# Side-chain replacements in an antibody Fv against a Dorea PucR protein

The target was a PucR C-terminal helix-turn-helix domain-containing protein from Dorea, possibly a single domain of it.

Target sequence: MGKSTPVFQVHHSYESALTAINTLTNTSENFALFDDLTLQLILSSVTDDTRNHFLQKTISGLSTQDLDIIKVYFSEDMSLIRTCGKLYLHKNTLQYKLNRIHKITGLNPRKFQDAVLLYLAVLLRTNL

Starting Fv: VH: QVQLVQSGAEVKKPGASVKVSCKAFGYTFTDYNIHWVRQAPGQGLEWVGWINPDSGKTNYAQKFQGRVTMTRDTSISTAYMELSRLRSDDTAVYYCARSNPRLFRFGIWGQGTMVTVSS VL: DIQMTQSPSSVSASVGDRVTIACRASESVLILLNWYQQRPGKAPQLLIYAAANLRSGVPSRFSGSGSGTDFTLTINSLQPEDFATYYCQQMFYQRATFGGGTKLEIK

Modelled complex:
Amino acid sequence: MGKSTPVFQVHHSYESALTAINTLTNTSENFALFDDLTLQLILSSVTDDTRNHFLQKTISGLSTQDLDIIKVYFSEDMSLIRTCGKLYLHKNTLQYKLNRIHKITGLNPRKFQDAVLLYLAVLLRTNL
Amino acid sequence: QVQLVQSGAEVKKPGASVKVSCKAFGYTFTDYNIHWVRQAPGQGLEWVGWINPDSGKTNYAQKFQGRVTMTRDTSISTAYMELSRLRSDDTAVYYCARSNPRLFRFGIWGQGTMVTVSS
Amino acid sequence: DIQMTQSPSSVSASVGDRVTIACRASESVLILLNWYQQRPGKAPQLLIYAAANLRSGVPSRFSGSGSGTDFTLTINSLQPEDFATYYCQQMFYQRATFGGGTKLEIK
Repeated sequence: MGKSTPVFQVHHSYESALTAINTLTNTSENFALFDDLTLQLILSSVTDDTRNHFLQKTISGLSTQDLDIIKVYFSEDMSLIRTCGKLYLHKNTLQYKLNRIHKITGLNPRKFQDAVLLYLAVLLRTNL
Repeated sequence: QVQLVQSGAEVKKPGASVKVSCKAFGYTFTDYNIHWVRQAPGQGLEWVGWINPDSGKTNYAQKFQGRVTMTRDTSISTAYMELSRLRSDDTAVYYCARSNPRLFRFGIWGQGTMVTVSS
Repeated sequence: DIQMTQSPSSVSASVGDRVTIACRASESVLILLNWYQQRPGKAPQLLIYAAANLRSGVPSRFSGSGSGTDFTLTINSLQPEDFATYYCQQMFYQRATFGGGTKLEIK
């Protein structure tokens, strides 16, 4: 009972947030806010030590340009065409850069499970 | 070294506007939000709002909606806060602080800019 | 905006004392609450994030607890450098609100 209280409290708080967000779902603007709040809660639970270890294992070998490429790629729902448009890159150039990011990180930006790890790393790379 | 450097102190009359700058050093300016937080003499901290330098998107505290404008110039890594129709109770130290765009933890602060509004 | 209420507004204590500072939100902020220390004439410094996690380099005599609407900051065995003003801050709804502050004074 007492030893499981932290886990129960986190679960209860999450359901309370979902209830509040469901009250707001009558507007399309508030639906996008719900996604941000859920991800914010998950990210806020990550400790500094876990964050540092995770970033070292995923994106520490990437340049600022590489990080911007995958940031835009994921914001465009992994669309090569829309990403090329935003970055002013030819499709072959973008594919080469994504292949290079795969080689450096061991994570394929075009494979969903690997993209999730890269996306979380992008979101966590900024700190204080 | 990561730091935020703010413009110097300002003295203004009621009804005027003030524009405070916050220049970022030692990190990628567009990766972090810039928040503005003020503190009247002897008073607590009051959040004014944030700007995302990458998109230019802003979010203002309800109290300041309609009087505050936050902008940035990414070419010189500088954020700005402009407060209009100044009143004597706007007298405060104005801080800028950075945060992750989703995690509003203020680990790096500017030195503060004193703005005095008096007749 | 979510209102944050701190109590007490000030407290007098001696070196070695245990002090508890409370923070209450007008609506649930889950665990999206941070604590700051501000020494006179200085910018605030982050102590605790996500209700209970110490920032790297913060002494273990500081601790935070709570979720939802009720939060506490506890300082065990006060040191001379701990006499400062303490603020809670929520970050729910992509906005921020600070508590009114608690001034911790030496007795």

Numbering is sequential along each chain. Antibody residues are marked VH or VL, and unmarked residues are the target's. Every structure and binding outcome here was computed rather than measured.

The site had two main parts. CDR-H3 and the VL loops met a largely helical stretch from D36 to D48, where several leucines surround Q40. CDR-H1 and CDR-H3 covered the target's C-terminal end, L123 to L128, while VH aspartates paired with K71 and R125. Each variant was built on and compared with the reference, the best design up to that point.

## 1. VH D31E and R102I

After VH D31E and R102I, the predicted affinity was lower. VH D31 had formed a salt bridge with R125, and VH R102 another with D36. Glutamate lengthens the acid and isoleucine removes a charge, so either pairing may have suffered, but the variant could not be placed reliably.

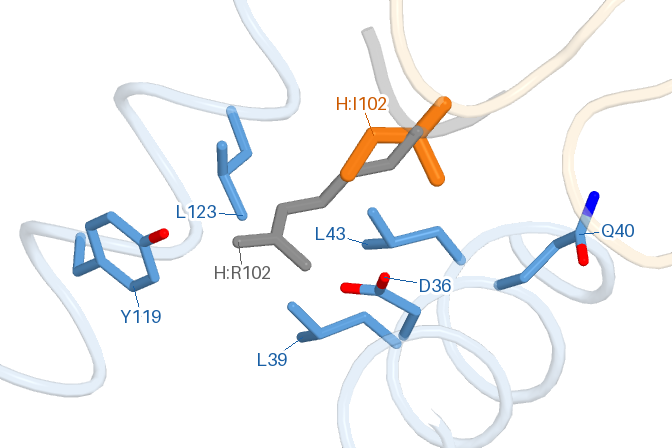
VH R102I near target D36, L39 and Q40, with the old side chain gray, the new one orange and target residues blue. Each close-up shows one of several predicted models, with close polar atoms joined by dashes; a bond that most other predictions lack is treated as absent in the text.

## 2. VH D31N, Y32R and R105K with VL Y93V

The computed affinity of the variant with VH D31N, Y32R and R105K and VL Y93V came out far behind the reference. The three original VH residues had together held R125 through L128, and VL Y93 had rested on L37. Extra positive charge near R125 is a plausible liability, though there was no dependable model to check.

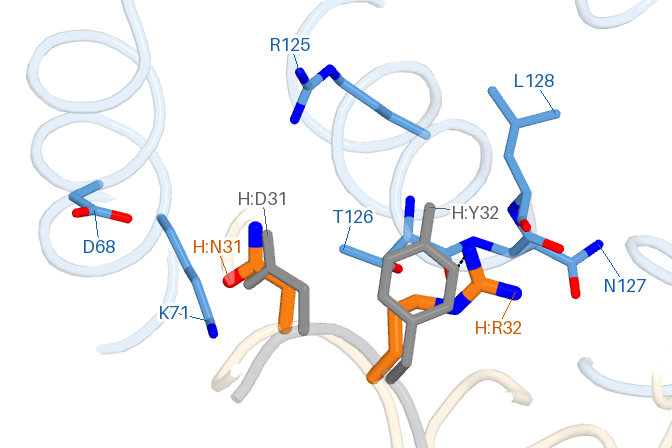
VH Y32R and D31N near target K71 and R125 through L128.

## 3. VL R55S, S56V, M91L and F92D

The VL R55S, S56V, M91L and F92D variant was predicted to bind less tightly than the reference. Its placement was uncertain. VL R55 had lain against L128 and VL F92 against L37, and a short serine and a charged aspartate would probably cover those leucines poorly.

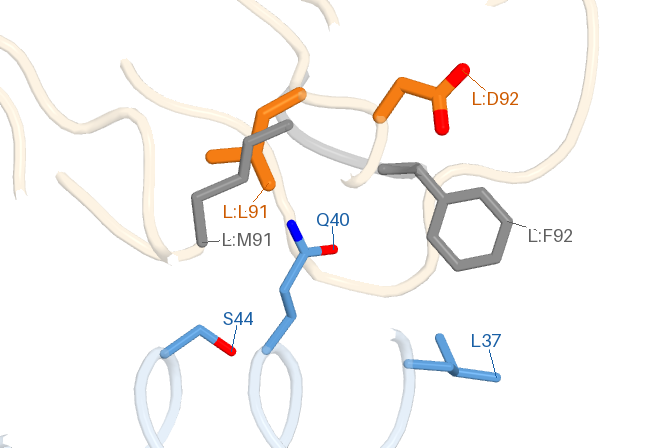
VL M91L and F92D beside target L37, Q40 and S44.

## 4. VH T28I, Y32L and G107A with VL F92Y

According to the prediction, VH T28I, Y32L and G107A with VL F92Y made the Fv about as good as before at holding the target. VH I28 gained packing against T64, while VH L32 stayed on T126 but lost tyrosine's hydrogen bond to the N127 backbone. VH A107 made no lasting contact, and VL Y92 still covered L37. Gains and losses may have cancelled, and the starting Fv remained the reference.

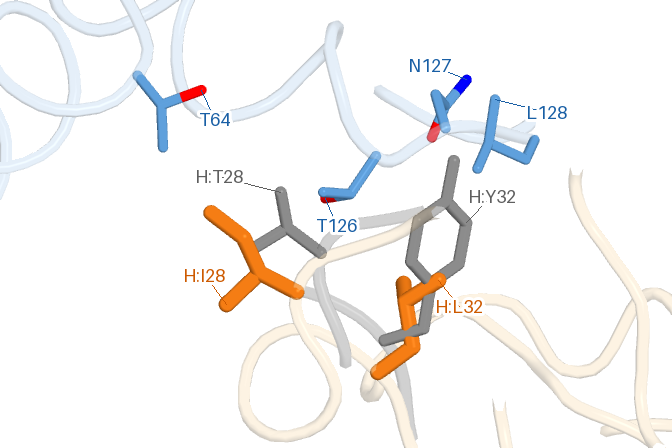
VH Y32L and T28I with target T64, T126 and N127.

## 5. VH L103I

VH L103I made predicted binding stronger and was carried forward. The leucine in CDR-H3 had touched L43 and S44. Isoleucine kept only L43, but neighbouring VH R102 now reached L43 too. Branching closer to the backbone may have settled the loop more snugly on this hydrophobic patch.

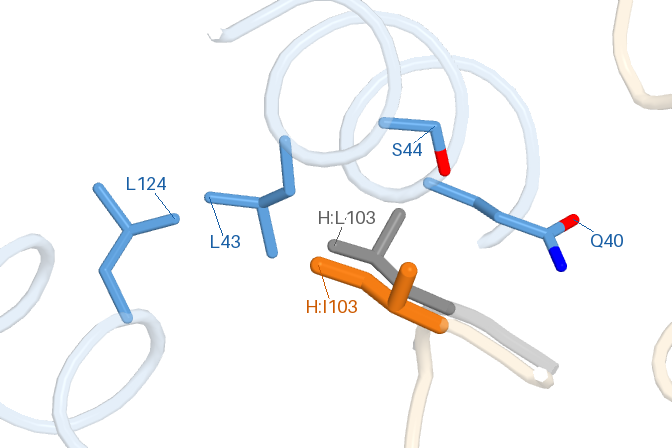
VH L103I beside target Q40, L43 and S44.

## 6. VL Y93G and Q94R

After VL Y93G and Q94R, the modelled affinity was higher, and both were kept. In the reference, these CDR-L3 residues had only grazed Q40. Now the VL G93 backbone hydrogen-bonded to Q40, and both VL R94 and VH R102 formed salt bridges with D36. Charge pairing and a less crowded loop could each have helped.

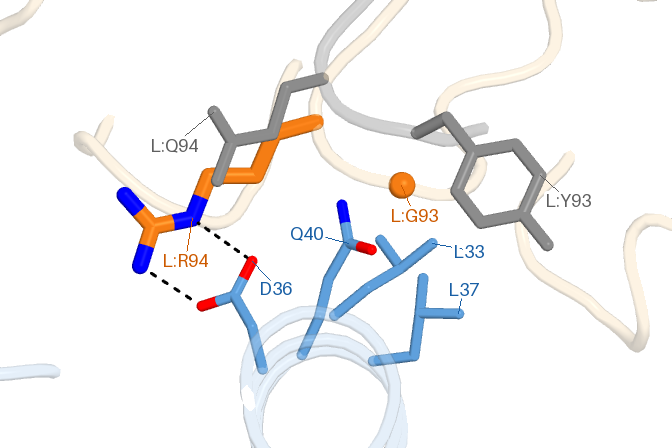
VL Y93G and Q94R beside target D36, L37 and Q40.

## 7. VH R102I

Set against the reference, the VH R102I variant came out behind in predicted affinity. Isoleucine lay against L39, Q40 and L123 and kept the backbone bond to Q40, but could not pair with D36. The Fv shifted, breaking hydrogen bonds from VH R98 and VH N100 to the target's C-terminal backbone. Hydrophobic packing apparently did not make up for the arginine.

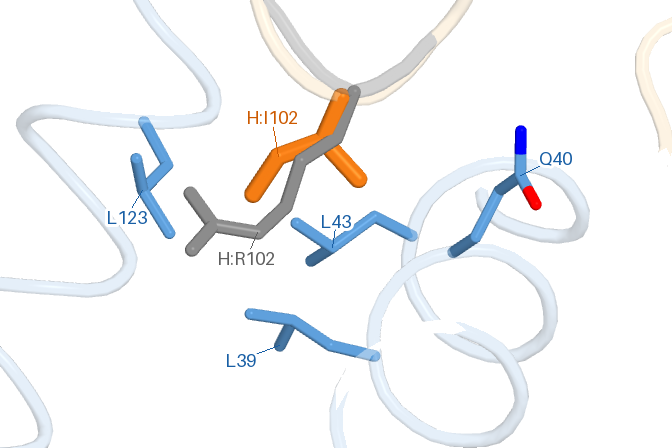
VH R102I near target L39, Q40 and L123, with the old binder superposed on the new pose.

## 8. VH R102Q with VL L30I, Y49A and G93D

The variant with VH R102Q and VL L30I, Y49A and G93D was expected to bind far less tightly than the reference. In a shifted complex, VL I30 still met L41, but VH Q102 kept only its backbone bond to Q40. VL A49 lost the framework tyrosine's hold on T47 and D48, and VL D93 lost the bond to Q40. With several anchors gone at once, no single replacement can be blamed.

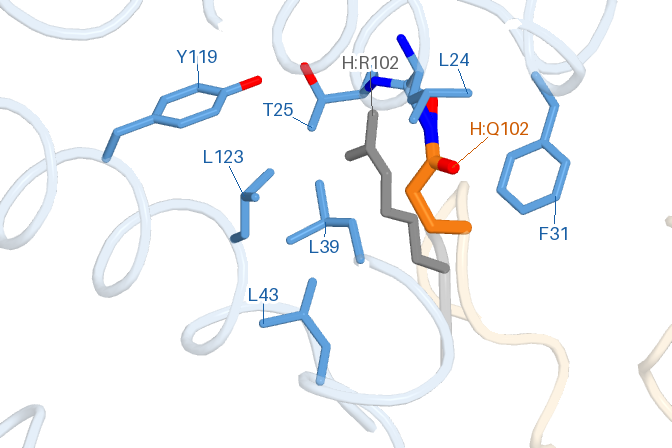
VH R102Q with target L39, L43, Y119 and L123.

## 9. VL M91F and R94H

By the prediction, VL M91F and R94H made the Fv better at holding the target, and this became the reference. VL F91 retained the backbone bond to Q40 and added packing against S44, which VH I103 also regained. VL H94 traded the D36 salt bridge for hydrogen bonds to D36 and Q40. Fuller coverage of the helix may explain the pair's advantage.

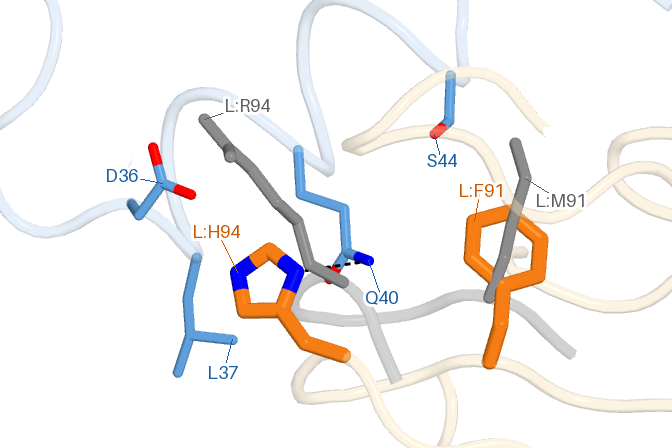
VL R94H and M91F beside target D36, Q40 and S44.

## 10. VL F92K

VL F92K strengthened computed binding and was retained. Phenylalanine had by now only brushed Q40, whereas lysine lay against L37, presumably using its aliphatic stem. The contacts explain this only partly, since VH Y32 and VL H94 each lost a hydrogen bond and VH I103 left S44.

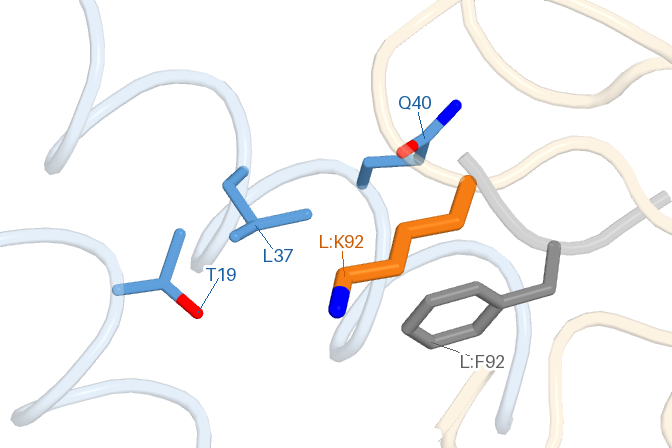
VL F92K near target L37 and Q40.

## 11. VH N100W with VL G93H

After VH N100W and VL G93H, the predicted affinity was much lower. VH N100 had hydrogen-bonded to L123 and T126. Tryptophan instead met R51 in a displaced complex, where VH Y32 lost T126 and VL H93 scarcely reached Q40. The indole was probably too bulky for the asparagine's place, although it was not tested alone.

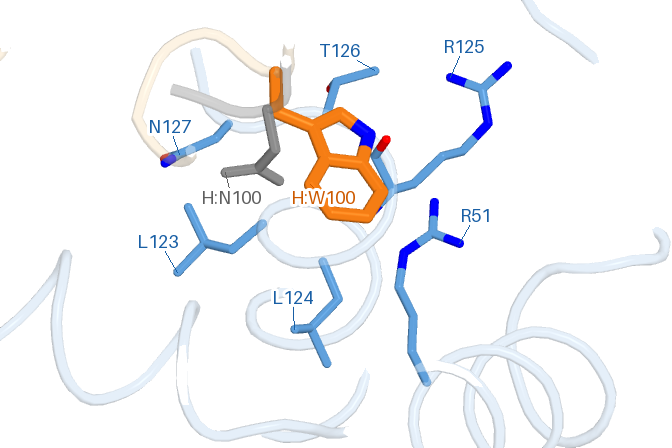
VH N100W with target R51, L123 and T126.

## 12. VH I103M with VL R55N

The modelled affinity of the variant with VH I103M and VL R55N fell far behind the reference. VH M103 still touched L43, but the shorter VL N55 no longer held L128. The Fv moved, and CDR-H1 lost contacts with K71 and T126. Either a more flexible side chain on L43 or poorer cover for L128 could have been responsible.

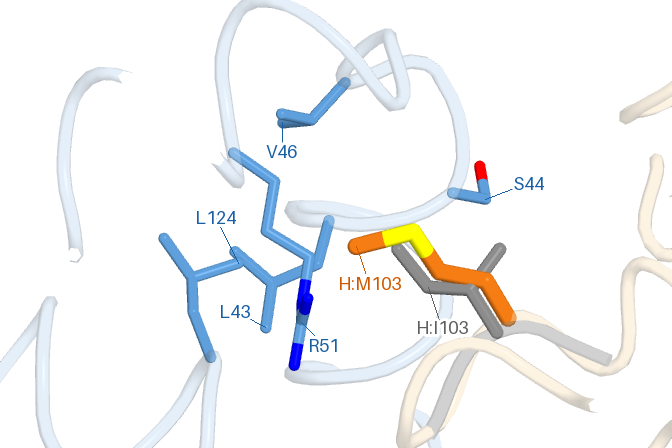
VH I103M near target L43 and S44, with the old binder superposed on the new pose.

## 13. VH Y32F and N100G with VL G93H and H94R

The variant combining VH Y32F and N100G with VL G93H and H94R was predicted to bind more tightly than the reference, and replaced it. VH F32 covered L128 as well as T126. VH G100 gave up asparagine's hydrogen bonds, but VH I103 gained Q40, S44 and N127, perhaps because glycine left the loop more room. VL H93 added packing on L37 while keeping the bond to Q40, and VL R94 restored a salt bridge to D36.

The credit cannot be divided among the four. Still, the tolerance of VL H93 here suggests that tryptophan was the main trouble in variant 11.

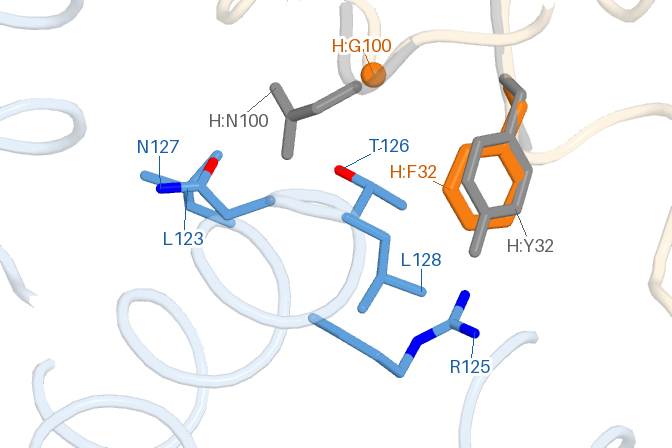
VH Y32F and N100G beside target L123, T126 and L128.

## 14. VH D31Y with VL N53L

According to the model, VH D31Y and VL N53L made the Fv much worse at holding the target. VH D31 had paired with both K71 and R125, which neutral tyrosine cannot do. The Fv docked differently, with VH Y31 near V72 and E76 and VL L53 on Q40 and L41. The lost salt bridges may have helped set its orientation.

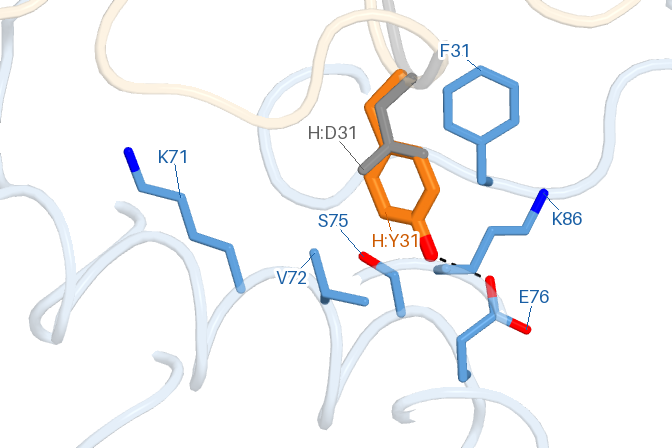
VH D31Y with target K71, V72 and E76, with the old binder superposed on the new pose.

## 15. VH R102M

VH R102M made predicted binding weaker. Methionine preserved the contacts with L39, L43 and Q40 and added others with D36 and N127, so the contacts do not explain the loss. The reference arginine had no salt bridge to D36, though longer-range attraction might have mattered.

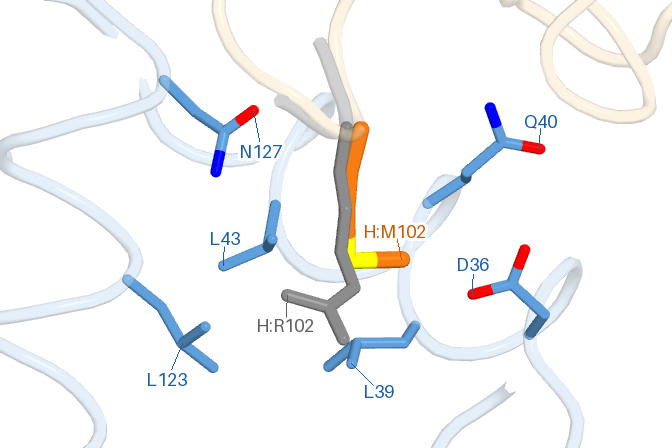
VH R102M among target D36, L39, L43 and N127.

## 16. VH D31Y with VL L30F

After VH D31Y and VL L30F, the expected affinity was far lower. The acid facing K71 and R125 was again removed, and a larger ring replaced the VL leucine lying on L37 and L41. No reliable arrangement emerged, but the parallel with variant 14 casts suspicion on VH D31Y.

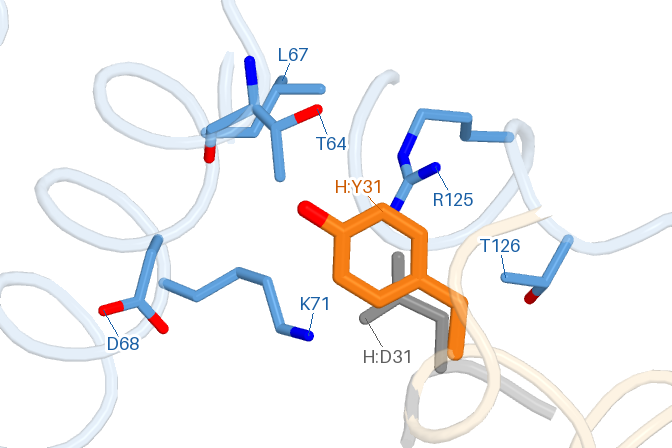
VH D31Y near target K71 and R125, with the variant superposed on the earlier design's pose.

## 17. VH F32H and R105F

The predicted affinity of the VH F32H and R105F variant came out far behind the reference. Both original residues had touched L128, and VH R105 had formed a salt bridge with D48. Losing that charge and putting a more polar ring by T126 could both have hurt, though the model was too uncertain to show new contacts.

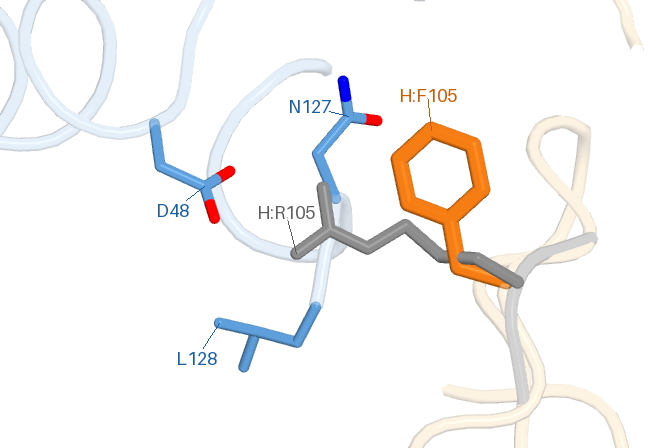
VH R105F near target D48 and L128, with the variant superposed on the earlier design's pose.

## The final design and what the target wants

Variant 13 was the best overall, with predicted binding far stronger than that of the starting Fv. It carried VH Y32F, N100G and L103I, and VL M91F, F92K, Y93H and Q94R.

Final Fv: VH: QVQLVQSGAEVKKPGASVKVSCKAFGYTFTDFNIHWVRQAPGQGLEWVGWINPDSGKTNYAQKFQGRVTMTRDTSISTAYMELSRLRSDDTAVYYCARSGPRIFRFGIWGQGTMVTVSS VL: DIQMTQSPSSVSASVGDRVTIACRASESVLILLNWYQQRPGKAPQLLIYAAANLRSGVPSRFSGSGSGTDFTLTINSLQPEDFATYYCQQFKHRRATFGGGTKLEIK

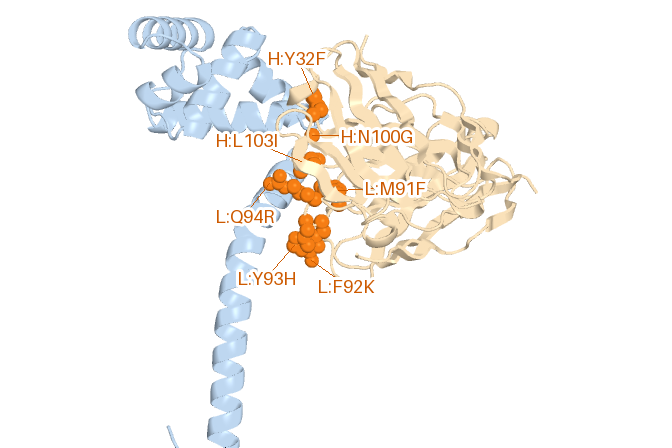
The final complex, with the target pale blue, the Fv pale orange and side chains that differ from the start as orange spheres.

The predictions favor close packing on the target's leucine-rich helix: VH I103 on L43, VL L30 and VL I31 on L41, and VL K92 and VL H93 on L37. In the middle, Q40 takes backbone hydrogen bonds from VH R102, VL F91 and VL H93. Aromatic residues cover the edges, with VH F32 on T126 and L128 and VL Y49 on D48.

Around this core they favor complementary charges: an acid at VH 31 for K71 and R125, arginine at VH 105 for D48, and arginine or a hydrogen-bonding histidine at VL 94 for D36.

The clearest thing to avoid is replacing VH R102, since even well-packed isoleucine and methionine lowered predicted affinity. On the less direct evidence of combined replacements, the predictions also disfavor bulk at VH 100, loss of charge at VH 31 or VH 105, and short side chains at VL 49 or VL 55.